Designing a minibinder against a cyclic phosphodiesterase-like protein from Kiritimatiellota

The target is a cyclic phosphodiesterase-like protein from Kiritimatiellota, possibly a single domain of it, and the binder is a 73-residue minibinder.

Target sequence: MKPFAYSIWLMPCAEQRTELEQIIRELSVRCRAPLFIPHTTLCSGIWSKSEEDLRDAFERLAAQTAPVELDVRGIDWTDHWNSFFFLRLRGAEDLFQRAASCIERSHLSEVGSHLSLLYRFNPEGLDREALRQELVGRLPPCIRFDSVALVRPLTGLWEDVDQWKILLSADLTG
Starting binder sequence: GIEEAFELIEELEEAGEEDEFGIFNQIMQILFDLVQELDEDDLSEEEAELQDEIDEAIDELDNNPNAQPFFYV

Predicted starting complex, target first:
């Protein structure tokens, strides 16, 4: 099967992943939105004619990249479905550009580096400023990313993000 | 099939903000299903033509400002 709509995710270190998973779970239950794995996307919407070439590029990327630490600049949002409520991050800009250059037919984020906390599934009546205030004391000052994941969608439907599969995971060893 | 995907891409260009996500999802579902028809290693002539059409559809989506927000997850 040819890779379609694949993503490459930076994965938080285990300690911070656990903390972020708890926040995402709480929001998912409260707001009736899908769960998903905490991540910062390096590139997404990947269309590749060769899964083997994509896997090779993914492994080279991981081998050439050291763990990175991105600064948490607060919570922000748009009204788009996929940038609805997120941690705004700063740092490692060269990594994001290198991934975009190395991975066939991939996209960069319009909002910049971020880690989503909630996707827009049931927005009616939701007060994002109130949610931000509840979370402000729980945010780490930075997030350390020590691995990457190659992710395949289950269907073409965006709302099935909770069912997307990690095909490969690799430590950042560069 | 693929003709419906192109029609929906054109519709997406003219859609209001409330309709964009739904139309985008329909396009992606169609393209996802069509990609499942392709053999990874040995494309027939018909499959090669379909792959070329999928490439063209993705190029049109890449250039569609109403699609751009939805690629990045």
């Amino acid at each position: 099967m040819k890779p379609f709509a694949y993503s490459i995710w930076l994965m938080p270190c285990a300690e911070q992943r656990t903390e972020l998973e708890q926040i995402i779970r709480e929001l998912s239950v409260r707001c009736r939105a899908p769960l998903f794995i905490p991540h910062t996307t390096l590139c997404s919407g990947i269309w590749s004619k060769s899964e083997e070439d994509l896997r090779d590029a993914f492994e080279r990327l991981a081998a050439q990249t050291a763990p990175v630490e991105l600064d948490v600049r607060g919570i922000d949002w748009t009204d788009h479905w996929n940038s609805f409520f997120f941690l705004r991050l700063r740092g490692a800009e060269d990594l994001f550009q290198r991934a975009a250059s190395c991975i066939e037919r991939s996209h960069l984020s319009e909002v910049g580096s971020h880690l989503s906390l909630l996707y827009r599934f049931n927005p009616e009546g939701l007060d994002r400023e109130a949610l931000r205030q509840e979370l402000v004391g729980r945010l780490p000052p930075c997030i350390r990313f020590d691995s990457v994941a190659l992710v395949r969608p289950l269907t073409g439907l965006w709302e099935d993000v909770d069912q997307w599969k990690i095909l490969l995971s690799a430590d950042l060893t560069g | 099939g693929i003709e419906e995907a192109f029609e929906l891409i054109e519709e997406l260009e003219e859609a209001g903000e409330e309709d964009e996500f739904g139309i985008f999802n329909q396009i992606m579902q169609i393209l996802f299903d069509l990609v499942q028809e392709l053999d990874e290693d040995d494309l027939s002539e018909e499959e090669a033509e379909l792959q070329d059409e999928i490439d063209e559809a993705i190029d049109e989506l890449d250039n569609n400002p109403n699609a751009q927000p939805f690629f990045y997850v």

Every structure, contact and effect on binding described here is computed, taken from a structure prediction model's own scoring of the interface; none of it has been measured.

Let's talk about Asn25Gln, made in the starting binder. It is predicted to leave binding to the target about the same. Residue 25 sits on the binder's second helix. The Asn side chain rests against the target's Leu157 and hydrogen-bonds to the backbone of Trp158 and to Glu159. Gln keeps the first two interactions and loses the one with Glu159. A likely reason for the small effect is that both side chains end in the same amide, so most of the chemistry survives. The incumbent keeps Asn25.

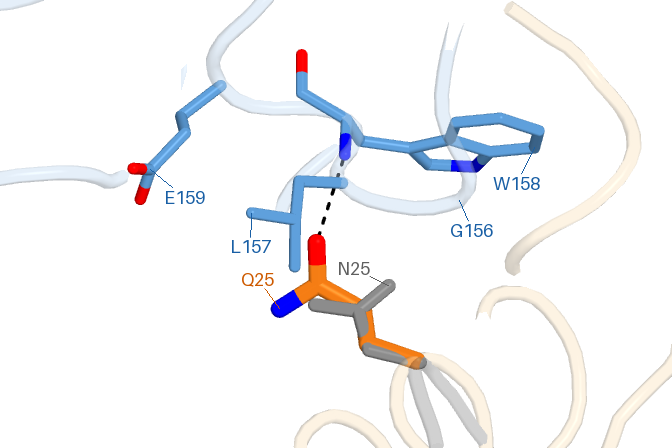
Asn25Gln, with the old side chain in gray, the new one in orange and target residues Gly156, Leu157, Trp158 and Glu159 in blue. Here and below, any dashes link polar atoms that lie close in one sampled model; the description keeps to bonds found in a majority of the models.

Taken on its own, Tyr72Ser appears to favor binding, by the model's prediction. Residue 72 lies in the binder's C-terminal loop. Tyr72 packs against the target's Thr41, Leu108, Ser109 and His114, and its side chain hydrogen-bonds to the backbone of Thr41. Ser72 gives up most of that, keeping its own backbone's hydrogen bond to Asn82 and a contact with Ser109. The contacts don't explain the gain, since the favored residue touches less of the target. Ser72 is carried forward.

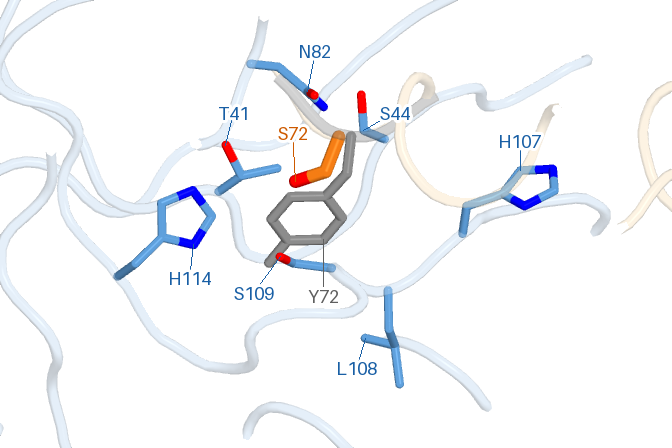
Tyr72Ser, shown with target residues Thr41, Ser44, Asn82, His107, Leu108, Ser109 and His114.

As a result of Phe32Leu + Phe71Tyr, predicted affinity decreases. Residue 32 is on the second helix, where Phe packs on the target's Met1, Phe4, Thr155 and Gly156. Leu instead meets Trp47, Pro153 and Gly156, and the binder's neighboring Met28 and Leu31 lose their hold on Phe4. In the C-terminal loop, Tyr71 keeps the backbone hydrogen bond to Ser44 and the packing on His107, and adds Gly45. The loss may come from Leu being smaller than Phe and not aromatic, but the two substitutions were made together and cannot be separated. Both are dropped.

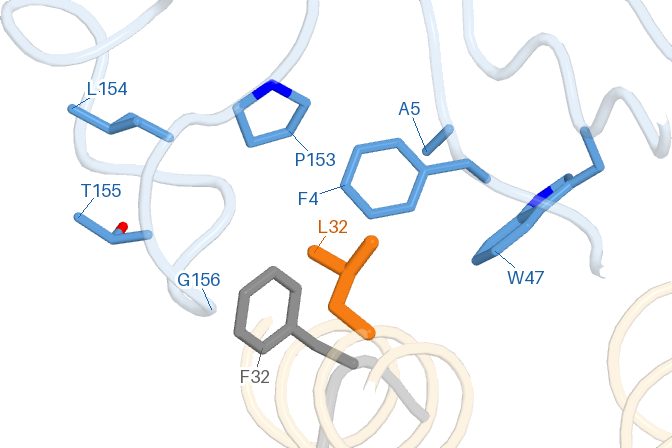
Phe32Leu, shown with target residues Phe4, Ala5, Trp47, Pro153, Leu154, Thr155 and Gly156.

If you make Asn25Gln + Ile58Val + Asp62Gly in this binder, predicted binding to the target goes up. Gln25 keeps the hydrogen bond to the backbone of Trp158 that Asn25 makes in the incumbent, and also packs on Leu157. On the third helix, Val58 stays against Trp47 just as Ile58 does. Asp62, on the same helix, hydrogen-bonds to the target's Trp47 and His107; Gly62 has no side chain to do so and only grazes His107. The contacts don't show which substitution is responsible, though Asn25Gln made little difference in the starting binder. All three are carried forward.

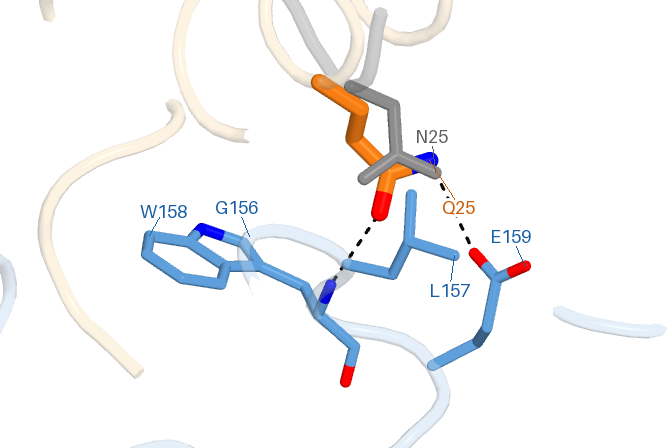
Asn25Gln in the variant that also carries Ile58Val and Asp62Gly, shown with target residues Gly156, Leu157, Trp158 and Glu159.

Let's talk about Glu20Ala + Gln68Arg. Together they are predicted to help binding to the target. Residue 20, on the second helix, has no steady contact with the target before or after. Residue 68 is in the loop leading to the C-terminus, where Gln only brushes His107 and Glu110, while Arg settles against Glu110. Opposite charges offer a plausible reason, with Arg68 positive and Glu110 negative. Ser72 also picks up a side-chain hydrogen bond to Thr41. Since the pair was not split, Arg68 cannot be given sole credit. Both substitutions join the incumbent.

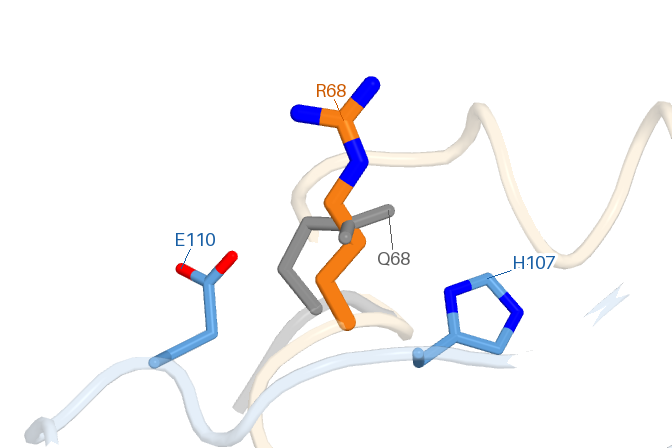
Gln68Arg, shown with target residues His107 and Glu110.

Taken together, Leu31Phe + Glu40Lys + Arg68Tyr appear to disfavor binding in the prediction. Phe31, on the second helix, still packs on the target's Phe4, as Leu31 does. Glu40, in the loop after that helix, contacts Met1 and hydrogen-bonds to its backbone; Lys40 has no steady contact. Tyr68 merely skims Glu110. Nearby, the binder's Leu38 and Leu43 come away from the target's Lys2. One possible reason is that Lys40 puts a positive charge near the positive Lys2, but three substitutions changed at once. The incumbent stands.

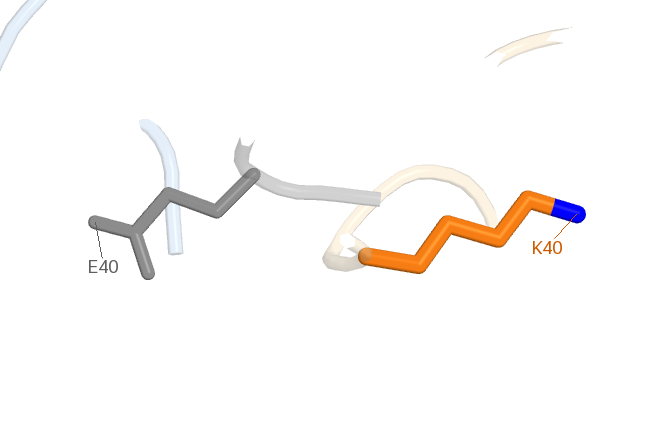
Glu40Lys, with the old binder laid onto the new pose; no target residue is close enough to be drawn.

As a result of Leu31Val + Glu40Lys, affinity is predicted to decrease by a large margin. Val31 still reaches Phe4, though with a smaller side chain than Leu. Lys40 again loses the contact and hydrogen bond that Glu40 makes with Met1, and Leu38 and Leu43 again leave Lys2. The same clash of positive charges may contribute, but the share belonging to each substitution is unknown. The incumbent keeps Leu31 and Glu40.

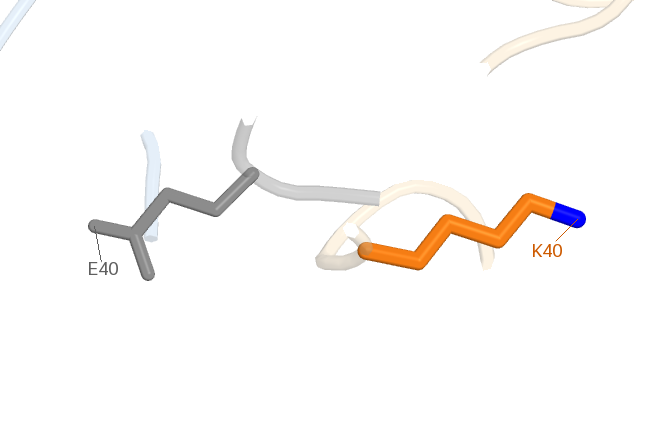
Glu40Lys in the variant that also carries Leu31Val, with the old binder laid onto the new pose; no target residue is close enough to be drawn.

If you make Phe70Ser in this binder, binding to the target is predicted to go down. Phe70, in the C-terminal loop, packs on His80 while its backbone hydrogen-bonds to Trp158. Ser70 has no packing on the target, and its backbone pairs with Asn82 instead. The neighboring Ser72 also loses its side-chain contact with Thr41. The likely cause is the missing aromatic surface, which a small polar side chain cannot replace. Phe70 stays in the incumbent.

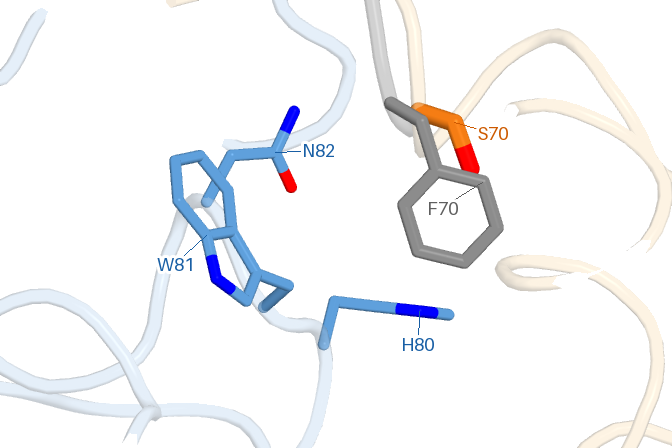
Phe70Ser, shown with target residues His80, Trp81 and Asn82.

Let's talk about Gln51Ile. It is predicted to hurt binding to the target badly. Gln51 is on the third helix, packing on Lys2 and Lys49 and hydrogen-bonding to Lys2. Ile51 keeps only the contact with Lys49. Elsewhere, Leu43 lets go of Lys2 and Phe21 of Trp158. A fair inference is that Ile, with no polar group in its side chain, cannot replace the hydrogen bond to Lys2. Gln51 is retained.

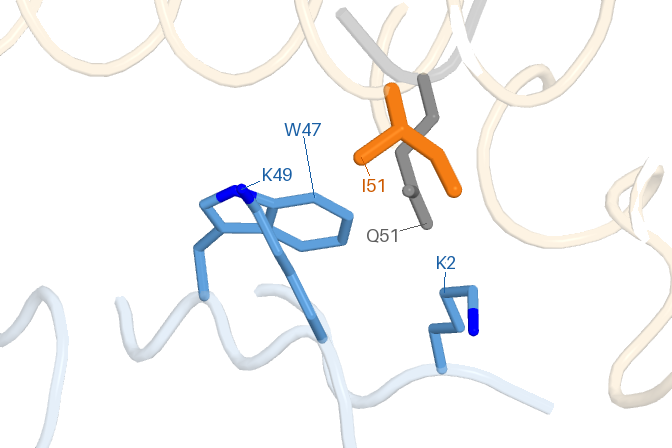
Gln51Ile, shown with target residues Lys2, Trp47 and Lys49.

Taken as a pair, Phe24Tyr + Asp59Ala appear to disfavor binding strongly, according to the model. Phe24, on the second helix, packs on Trp158, whereas Tyr24 finds no steady contact. Asp59, on the third helix, forms a salt bridge with Arg105, and Ala59 barely meets that residue. Losing a negative charge opposite Arg105 is a reasonable explanation, but the lost packing at position 24 could matter as much. Neither substitution is kept.

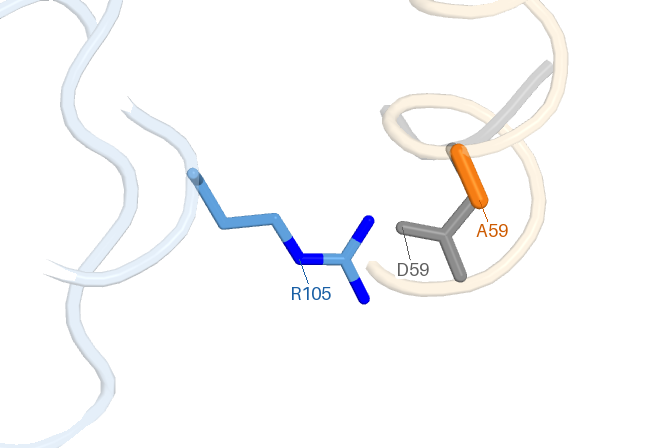
Asp59Ala, shown with target residue Arg105.

As a result of Phe32Gln + Leu38Ile, predicted affinity decreases sharply. In the incumbent, Phe32 packs on Phe4, Ala5, Pro153, Thr155 and Gly156; Gln32 has only faint contact with this area. Leu38, in the loop after the second helix, packs on Lys2, and Ile38 does not. Putting a polar side chain on a largely nonpolar surface probably costs binding, though the change at position 38 may add to it. The incumbent is unchanged.

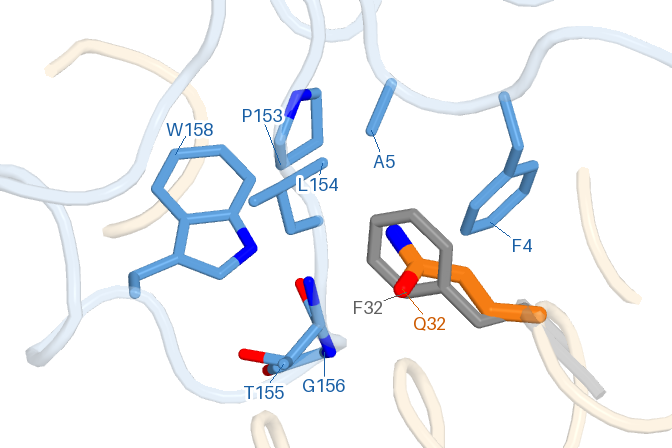
Phe32Gln, shown with target residues Phe4, Ala5, Pro153, Leu154, Thr155, Gly156 and Trp158.

If you make Phe32Ala in this binder, predicted binding to the target goes down by a large amount. Ala32 still touches Phe4 but loses Ala5, Pro153, Thr155 and Gly156. Contacts with Met1 and Lys2 made by Gln36, Leu43 and Gln51 weaken too. With no other substitution present, the effect traces to position 32, and the likely reason is size: Ala is too small to cover what Phe covers. Phe32 remains.

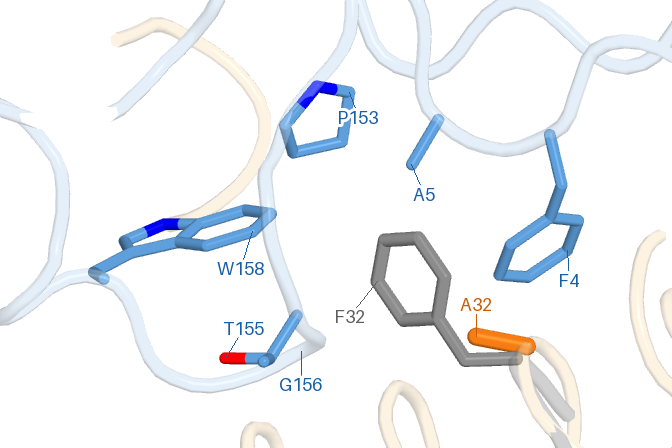
Phe32Ala, shown with target residues Phe4, Ala5, Pro153, Thr155, Gly156 and Trp158.

Let's talk about Leu31Glu. It is predicted to hurt binding to the target severely. Leu31 packs on Phe4, and Glu31 has no steady contact at all. Leu43 and Gln51 also lose Lys2. The simplest inference is that a charged side chain is a poor partner for the nonpolar ring of Phe4. The incumbent keeps Leu31.

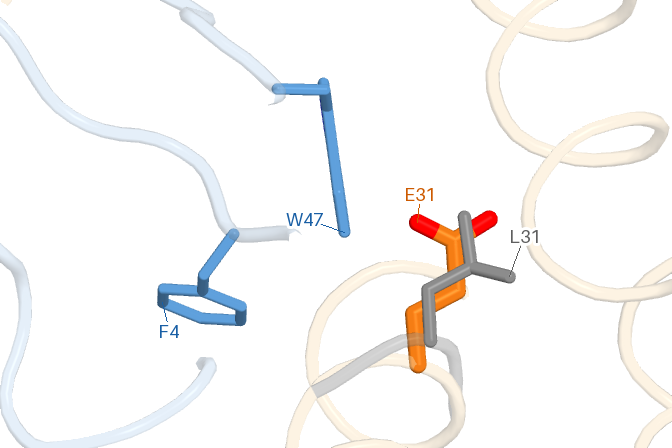
Leu31Glu, shown with target residues Phe4 and Trp47.

Taken together, Leu38His + Glu40Val + Ile54Val appear to disfavor binding by a wide margin in the prediction. Val54, on the third helix, still packs on Trp47 as Ile54 does. In the loop, His38 loses the contact with Lys2, and Val40 loses both the contact and the hydrogen bond with Met1. Gln51 comes away from Lys2 and Lys49 as well. Val40 has no polar group to replace Glu40's hydrogen bond, which may be part of the cost, but the combination leaves the blame shared. None of the three is adopted.

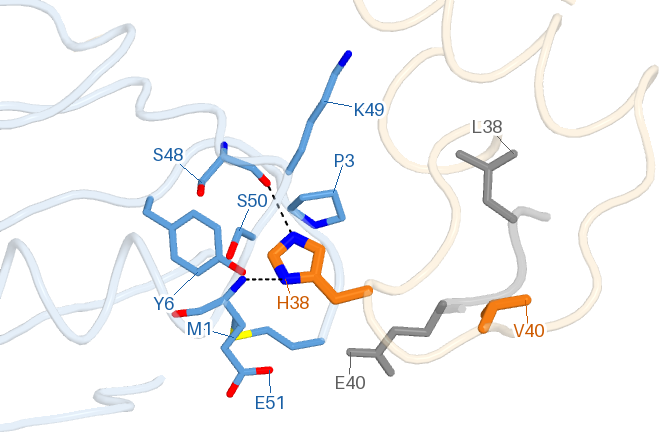
Leu38His and Glu40Val, with the old binder laid onto the new pose and target residues Met1, Pro3, Tyr6, Ser48, Lys49, Ser50 and Glu51 drawn.

As a result of Val58Ile + Arg68Gln + Ser72Tyr, which restore the starting residues at these positions, affinity is predicted to decrease greatly. Ile58 packs on Phe4 as well as Trp47. Gln68 loses Arg68's contact with Glu110. Tyr72 regains broad packing, on Thr41, Ser44, His107, Leu108, Ser109 and His114, while its backbone loses the hydrogen bond to Ser44. The added contacts don't account for the decline; the lost charge pairing at position 68 may contribute, but nothing isolates it. The incumbent holds.

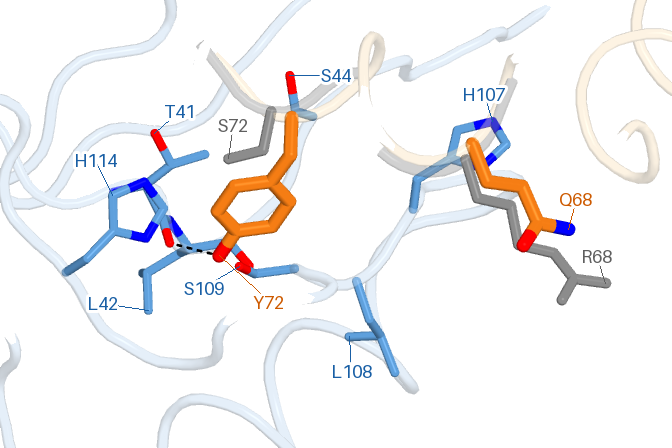
Ser72Tyr and Arg68Gln, shown with target residues Thr41, Leu42, Ser44, His107, Leu108, Ser109 and His114.

The best design overall is therefore the starting binder with Glu20Ala, Asn25Gln, Ile58Val, Asp62Gly, Gln68Arg and Tyr72Ser. It is predicted to bind far better than the starting design.

Best binder sequence: GIEEAFELIEELEEAGEEDAFGIFQQIMQILFDLVQELDEDDLSEEEAELQDEIDEAVDELGNNPNARPFFSV

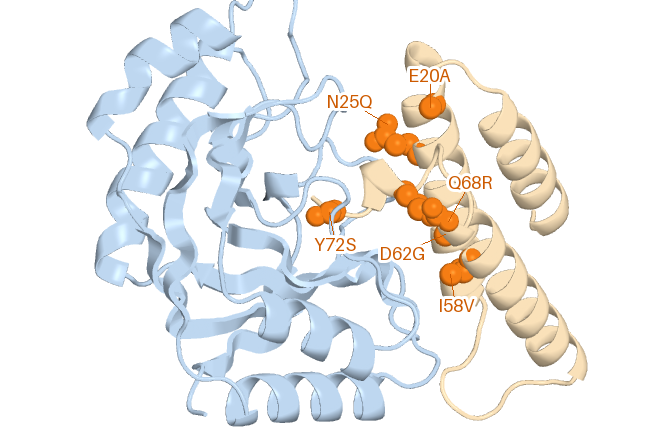
The whole complex, with the target in pale blue, the binder in pale orange and the side chains that differ from the start as orange spheres.

The predictions favor a binder that covers the target's Phe4 and the nearby 153–156 loop with nonpolar side chains. Position 32 is the clearest case: keep Phe, since Ala alone is heavily penalized and Leu and Gln also fare worse in combinations. Position 31 wants a nonpolar residue, because Glu alone costs a great deal; Phe and Val were tried only beside Glu40Lys, so their own merit is open. Position 70 wants an aromatic residue against His80 rather than Ser, and position 51 wants Gln near Lys2 and Lys49 rather than Ile.

Other lessons are more tentative. Keeping Leu38 and Glu40 by the target's first residues, and Phe24 and Asp59 facing Trp158 and Arg105, is sensible, but their replacements were always tested in company. Arg68 suits the negative Glu110, again without an isolated test. Position 25 accepts Asn or Gln. At position 72, Ser is favored over Tyr even though Tyr touches more of the target, so wider contact alone is not a safe guide. Above all, avoid placing charge against Phe4 or shrinking the side chain at position 32.